Client: The target is a DUF2922 domain-containing protein from Clostridium, possibly just one domain of it: MAKDLVMTFINTKGSKSNMTVKNVKDNLTTEQISNVMDLIVGKNIFETKQGDFISKSGAVLVETTKTKYNIEN

The starting design is a 92-residue minibinder: DDEDEDEIVLDVTITKIGKGRFLVRITDENGNTVEEELEADEDDEEEAIRKIKAAIVNLLAEILEQSGRFRYDEEVLEALADLVDLGPAFRQ

Here is the predicted structure of the unmutated complex.
Amino acid sequence: MAKDLVMTFINTKGSKSNMTVKNVKDNLTTEQISNVMDLIVGKNIFETKQGDFISKSGAVLVETTKTKYNIEN
Amino acid sequence: DDEDEDEIVLDVTITKIGKGRFLVRITDENGNTVEEELEADEDDEEEAIRKIKAAIVNLLAEILEQSGRFRYDEEVLEALADLVDLGPAFRQ
């Protein structure tokens, strides 16, 4: 089961910017995610067309489940 | 609102390509790909985890610096690497 973390930030223009990390750990907590997002904002590490990330907006964990069907000829 | 969205995608994959051999690959939102092949003792899981995490940190630095939109910070890179599920490296 694949889990992807989509972190959403507000930039200096007031728009939303997404950062997705794919294939994340199963047991991430809200605290762990919030701390990473705080670090990203606090270190001001990304420069986008819409400016820097100035605050966190939200996070979504996207889960994908695959069901295998045994198709025989 | 109708503003253009910014998107950063870090698709980190770890593939076992042989006994004690791993391929770490990162692909971004534009399809740019960086990769590193490494050797680690599968029986020493702590060493293997350290080597794989170090590779992820190095590759993150490389692919994000290529974007021209990244201000290097080792603490952030390590935090991002810590999010990644290393389980695939140890499952067949």
């Amino acid at each position: 089961m694949a889990k992807d973390l989509v972190m959403t930030f507000i930039n200096t223009k007031g728009s939303k910017s997404n950062m997705t990390v794919k294939n994340v750990k199963d047991n991430l907590t809200t605290e762990q995610i919030s701390n990473v997002m705080d670090l990203i904002v606090g270190k001001n590490i990304f420069e986008t067309k819409q400016g820097d990330f100035i605050s966190k907006s939200g996070a979504v964990l996207v889960e994908t489940t695959k069901t295998k069907y045994n198709i025989e000829n | 609102d109708d503003e253009d969205e910014d998107e950063i995608v870090l698709d980190v994959t770890i593939t076992k390509i042989g006994k004690g051999r791993f391929l770490v690959r990162i692909t971004d939102e534009n399809g740019n790909t960086v990769e590193e092949e490494l050797e680690a003792d599968e029986d020493d899981e702590e060493e293997a985890i350290r080597k794989i995490k170090a590779a992820i940190v190095n590759l993150l630095a490389e692919i994000l610096e290529q974007s021209g939109r990244f201000r290097y910070d080792e603490e952030v890179l390590e935090a991002l690497a810590d999010l990644v599920d290393l389980g695939p490296a140890f499952r067949q």

Where do they meet?

Consultant: The binder's first strand pairs with the target's strand around Asn18 to Lys22. The binder's loop at 69 to 71 follows target Ile45 to Glu47, and its second helix lies against target Val36, Leu39 and Lys43. All structures and binding effects here are computed, and only experiments could confirm them.

Client: What happens if the binder takes Ile8 to Asn, Leu10 to Gln and Leu64 to Ala?

Consultant: Predicted binding is far weaker. Positions 8 and 10 lose their backbone hydrogen bonds to the target strand, and 8 and 64 stop packing on target Phe46. Removing three large hydrophobic side chains probably unsettles the strand pairing.

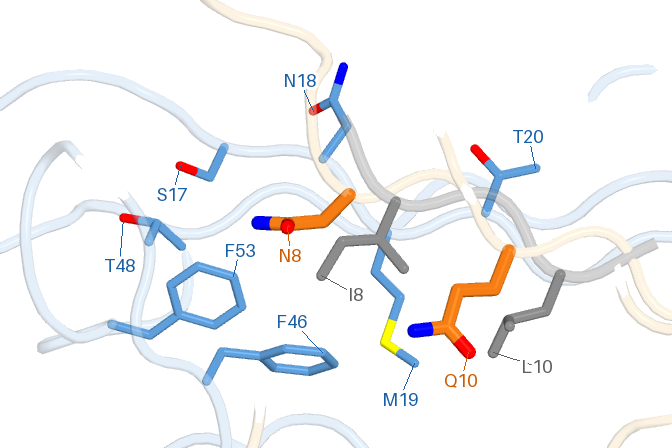
Ile8 to Asn and Leu10 to Gln near target Met19, Thr20 and Phe46, with old side chains gray, new ones orange and target residues blue. These views use one predicted model apiece and draw its polar contacts as dashes; the text follows the consensus of the predictions, so the two can differ.

Client: What about Ile8 to Leu, Leu10 to Pro and Leu83 to Phe?

Consultant: This mutant ranks worse. Leu8 keeps its pairing but leaves target Met19, while Phe83 additionally reaches target Met7 and Ile33. Proline, lacking an amide hydrogen, is the likely problem: position 10 no longer bonds to target Thr20 and Lys22.

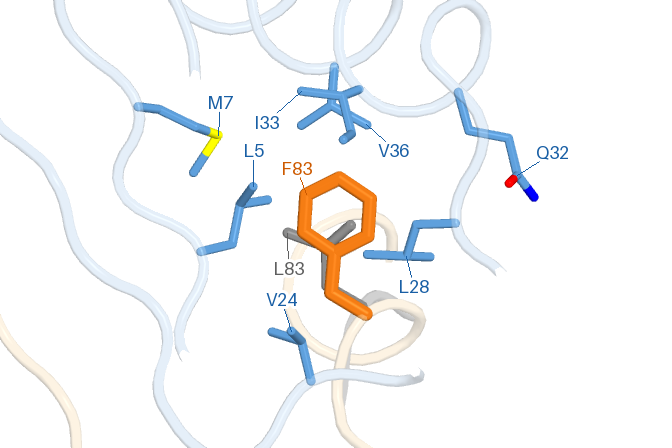
Leu83 to Phe among target Leu5, Met7, Leu28, Ile33 and Val36.

Client: And Ile8 to Val, Leu10 to Arg and Arg71 to Gln?

Consultant: That is a much poorer predicted binder. Strand pairing disappears at 8 and 10, and Val8 no longer packs on target Met19 or Phe46. Gln71 keeps a backbone bond to target Ile45 but loses the salt bridge to target Glu47.

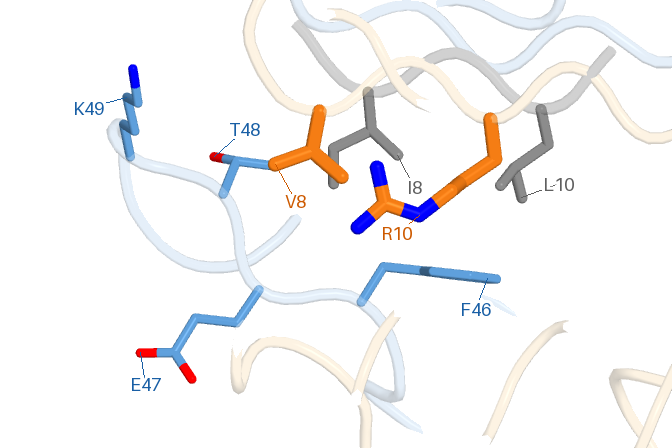
Ile8 to Val and Leu10 to Arg, with the old binder overlaid on the new pose, near target Phe46 to Lys49.

Client: How do Asp4 to Lys, Glu7 to His and Asp11 to Glu fare?

Consultant: They are predicted to be harmless. Positions 4 and 7 have little contact either way. Glu11 still rests on target Lys22, and its lost hydrogen bond to target Asn23 seems dispensable.

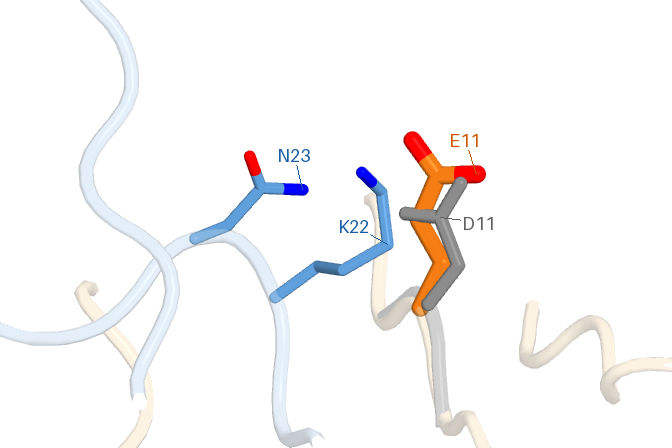
Asp11 to Glu beside target Lys22 and Asn23.

Client: Suppose Asp11 to Glu comes with Asp6 to Leu and Arg71 to Ser?

Consultant: The ranking is about the same. Leu6 trades hydrogen bonds to target Ser17, Asn18 and Thr48 for packing on Thr48. Ser71 gives up target Asn44 and Glu47 but holds Ile45, so the salt bridge looks optional here.

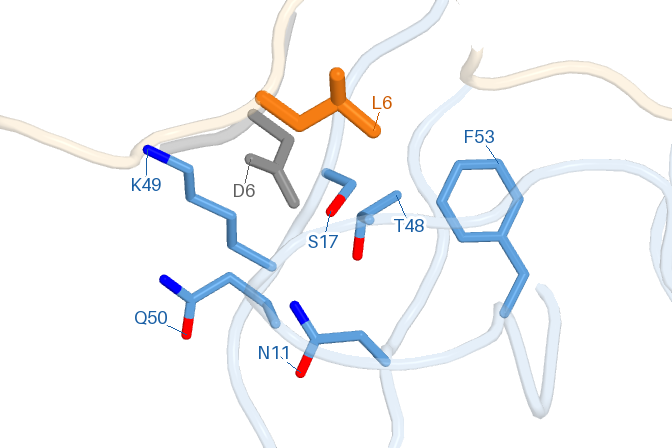
Asp6 to Leu near target Ser17, Thr48 and Gln50.

Client: What of Asp1 to Ser, Thr13 to Gln and Ile49 to Lys?

Consultant: This is a better predicted binder and becomes the current lead. The contacts do not explain why: position 13 only grazes target Asn23, and the others make no lasting contact, before or after.

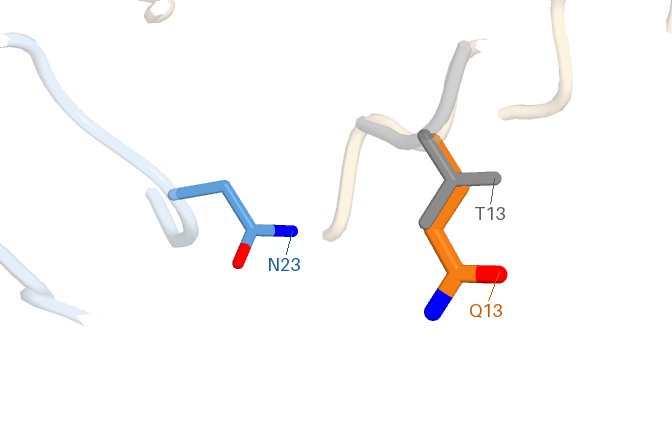
Thr13 to Gln near target Asn23.

Client: On that lead, what about Glu7 to Arg, Leu64 to Arg and Glu75 to Ala?

Consultant: Predicted binding hardly changes. Position 7 stays peripheral, and Arg64 still packs on target Phe46, presumably through its long aliphatic stem. Ala75 loses the salt bridge to target Lys43 and most contact with target Leu39, at no evident net cost.

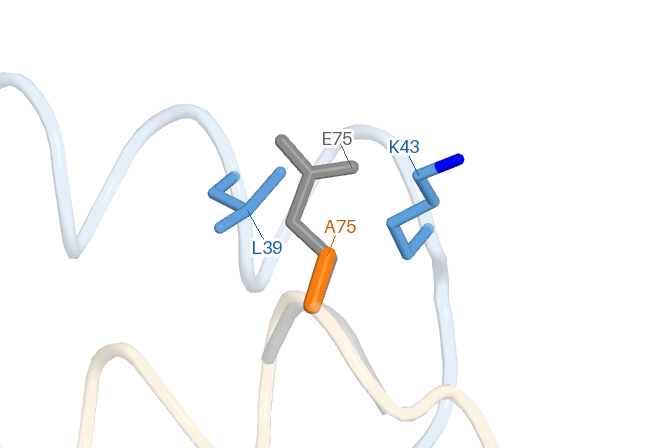
Glu75 to Ala beside target Leu39 and Lys43.

Client: And Ile56 to Val, Arg69 to Ile and Asp73 to Asn?

Consultant: These are expected to help, and the mutant becomes the current lead. Ile69 keeps the backbone bond to target Glu47 and extends its packing to target Phe46 and Thr48. Asn73 stays against target Lys43 without the salt bridge, while position 56 remains off the interface. The wider hydrophobic contact is a plausible cause, though no mutant isolates it.

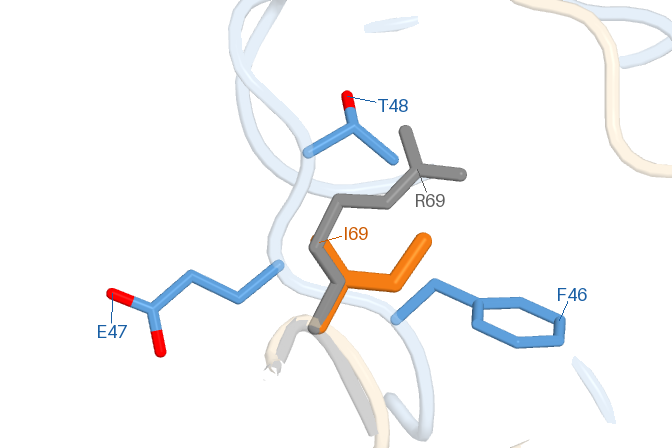
Arg69 to Ile against target Phe46, Glu47 and Thr48.

Client: What follows from Ile69 to Val, Glu75 to Leu and Asp82 to Gly?

Consultant: Predicted binding is weaker. The shorter Val69 misses target Phe46, and Leu75 only brushes target Leu39 and Lys43. Gly82 keeps its backbone bond to target Lys25, though glycine may loosen the helix.

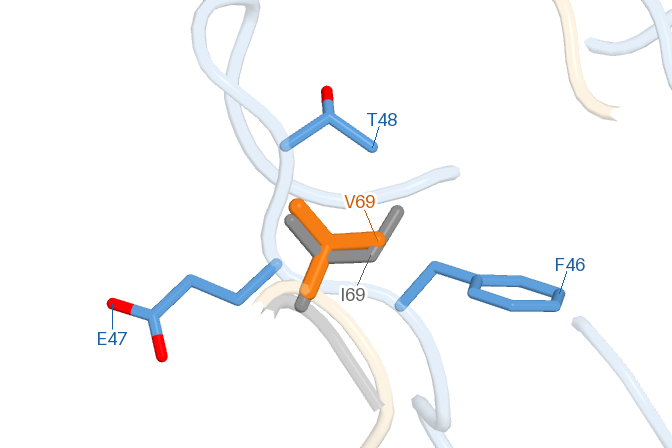
Ile69 to Val against target Phe46, Glu47 and Thr48.

Client: How about Glu5 to Tyr, Glu7 to Gln and Asn73 to Tyr?

Consultant: They leave the ranking essentially unchanged. Positions 5 and 7 contribute little contact. Tyr73 adds packing on target Ile45, perhaps offset by binder Glu75 losing its salt bridge to target Lys43.

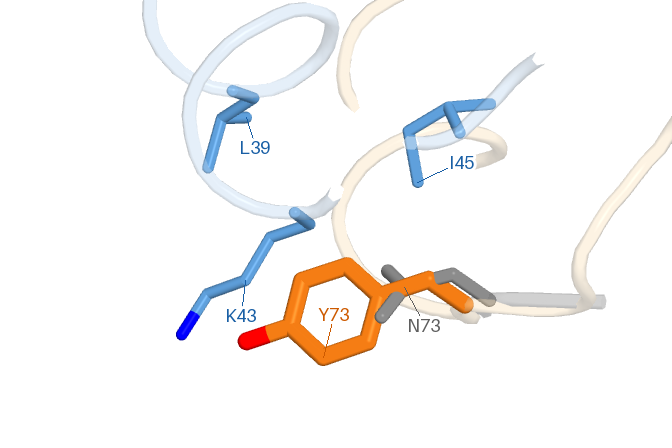
Asn73 to Tyr near target Leu39, Lys43 and Ile45.

Client: Then Val9 to Ser, Ile69 to Thr and Arg71 to Asn?

Consultant: Those substitutions are expected to hurt. Ser9 largely lets go of target Thr20 and Lys22, and Thr69 of target Phe46 and Thr48. Asn71 lacks the lead's salt bridges to target Glu47 and Asp52. Smaller polar side chains seem to cover too little surface.

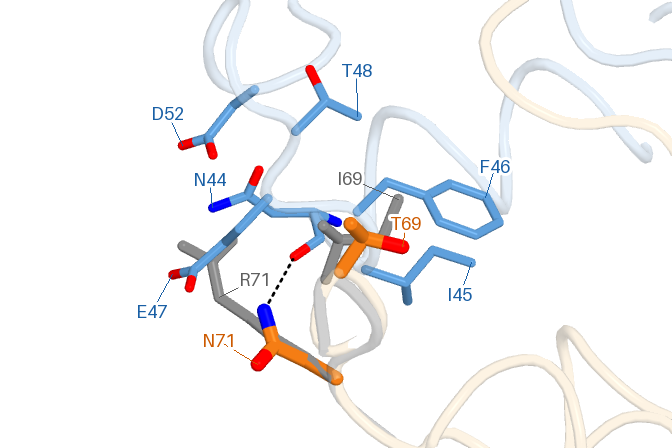
Arg71 to Asn and Ile69 to Thr along target Asn44 to Thr48 and Asp52.

Client: What about Leu64 to Val, Ile69 to Phe and Arg71 to Tyr?

Consultant: The mutant is a poorer predicted binder. Val64 loses target Phe46, and both aromatic residues lose their backbone bonds to the target loop. The rings may be too bulky for that close approach.

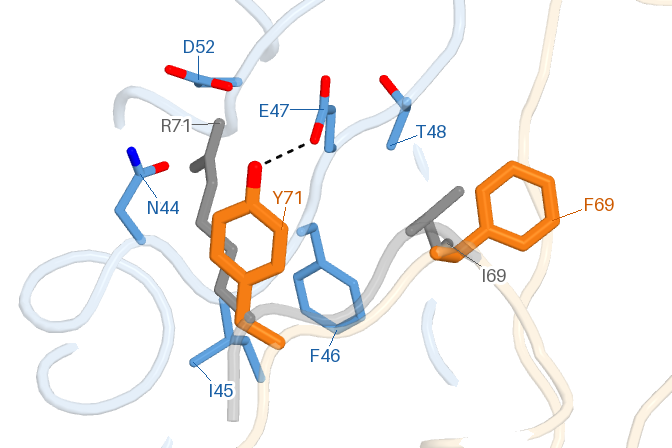
Arg71 to Tyr and Ile69 to Phe along target Asn44 to Thr48 and Asp52.

Client: And Glu5 to Leu, Leu10 to Phe and Val12 to Phe?

Consultant: It ranks worse, although the backbone bonds survive and Phe10 and Phe12 gain packing on target Met19 and Val21, respectively. Leu5 has no stable contact. Binder Leu83 loses target Leu5 and binder Asp85 loses target Val24, so the rings may displace their neighbours.

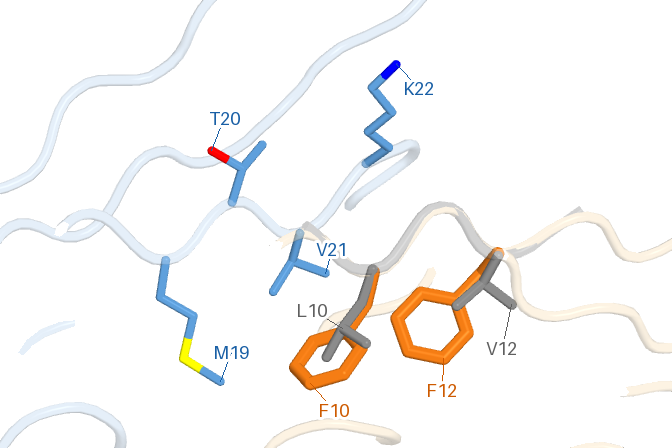
Leu10 to Phe and Val12 to Phe beside target Met19 to Lys22.

Client: What do Leu10 to Ile, Asp11 to Glu and Asp82 to Glu do?

Consultant: They are predicted to be neutral. Ile10 preserves the pairing, as suits a good strand former. Glu11 again drops target Asn23, and Glu82 adds a salt bridge to target Lys25 without net benefit.

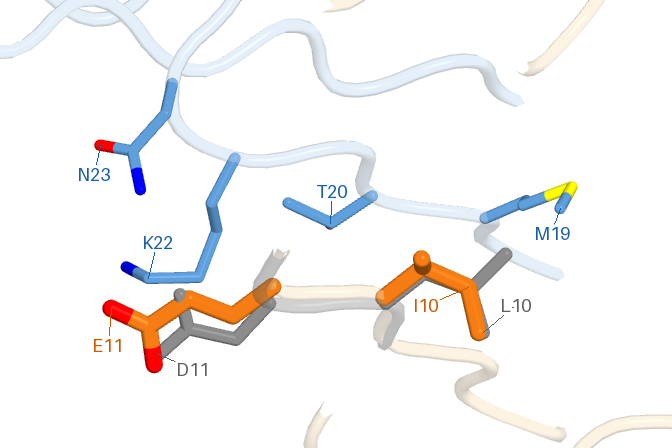
Leu10 to Ile and Asp11 to Glu beside target Met19, Thr20, Lys22 and Asn23.

Client: How do Asp11 to Tyr, Asn73 to Tyr and Glu75 to Arg compare?

Consultant: Together they are predicted to be harmful. Tyr11 swaps its hydrogen bond to target Asn23 for packing, and Tyr73 again reaches target Ile45. Arg75 loses the salt bridge to target Lys43. Since alanine there was tolerated, charge repulsion is a likelier suspect than the missing bridge.

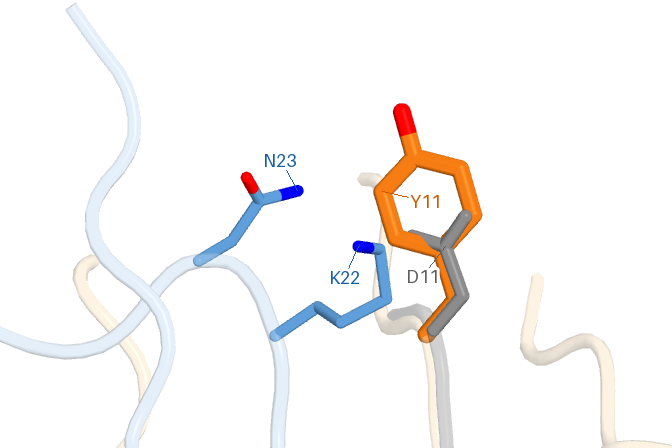
Asp11 to Tyr beside target Lys22 and Asn23.

Client: And Ile69 to Phe, Asn73 to Thr and Asp85 to Lys?

Consultant: Predicted binding is much weaker. Phe69 again loses its backbone bond to target Glu47, and Thr73 only skims target Lys43. Lys85 turns a like-charge pairing with target Asp26 into a salt bridge, but stops packing on target Val24 and Lys25.

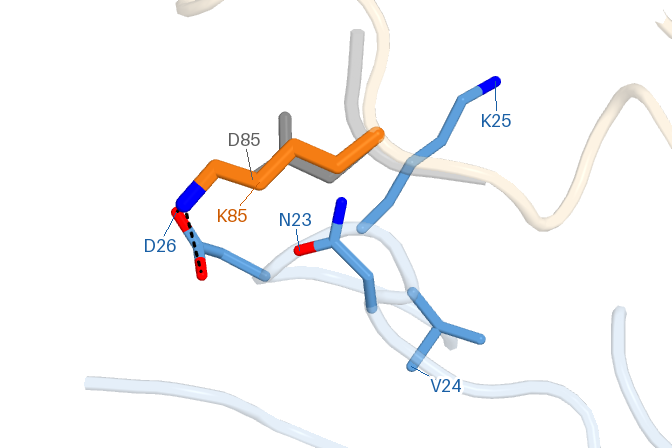
Asp85 to Lys near target Asn23 to Asp26.

Client: What about Val12 to Ile, Leu64 to Gln and Arg71 to Lys?

Consultant: This ranks worse than the current lead. Ile12 keeps its backbone bond to target Asn23, but Gln64 leaves target Phe46, as does binder Ile69. Lys71 retains target Glu47 while losing target Asn44 and Asp52, perhaps because one amine cannot span as many partners as a guanidinium group.

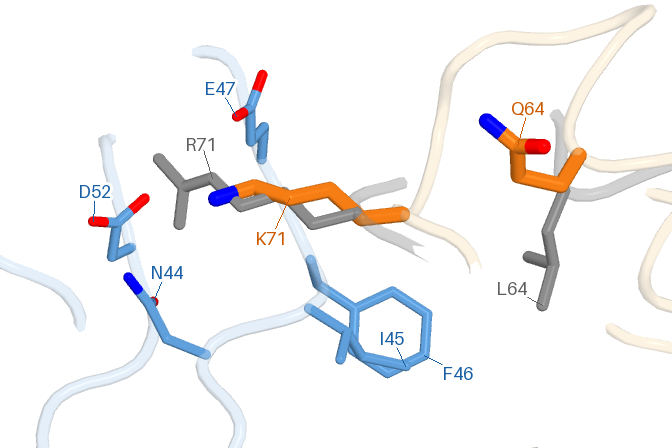
Arg71 to Lys and Leu64 to Gln near target Asn44 to Glu47 and Asp52.

Client: Which design is best overall?

Consultant: The one carrying Asp1 to Ser, Thr13 to Gln, Ile49 to Lys, Ile56 to Val, Arg69 to Ile and Asp73 to Asn. It ranks far better than the start, with a confidently predicted interface: SDEDEDEIVLDVQITKIGKGRFLVRITDENGNTVEEELEADEDDEEEAKRKIKAAVVNLLAEILEQSGIFRYNEEVLEALADLVDLGPAFRQ

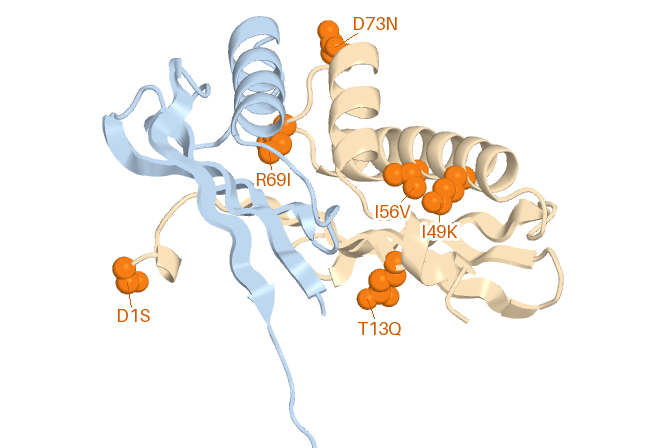
The final complex, with the target pale blue, the binder pale orange and side chains that differ from the start as orange spheres.

Client: So what does this target want?

Consultant: The predictions favor intact backbone pairing with target Asn18 to Lys22, supported by Ile at binder position 8 and Leu or Ile at 10. They also favor covering target Phe46 with binder Ile8, Ile69, Phe70 and a long side chain at 64. The lead keeps Arg71 by target Glu47 and Asp52, and hydrophobic Val76, Leu80 and Leu83 on its second helix. Binder positions 4 to 7 are permissive, and extra salt bridges bring no evident gain.

The substitutions always come in groups, so individual blame is tentative. Still, the predictions argue against proline or polar residues at 10, rings at 10, 12, 69 or 71, shortening 64 or 69, and a positive charge at 75 facing target Lys43.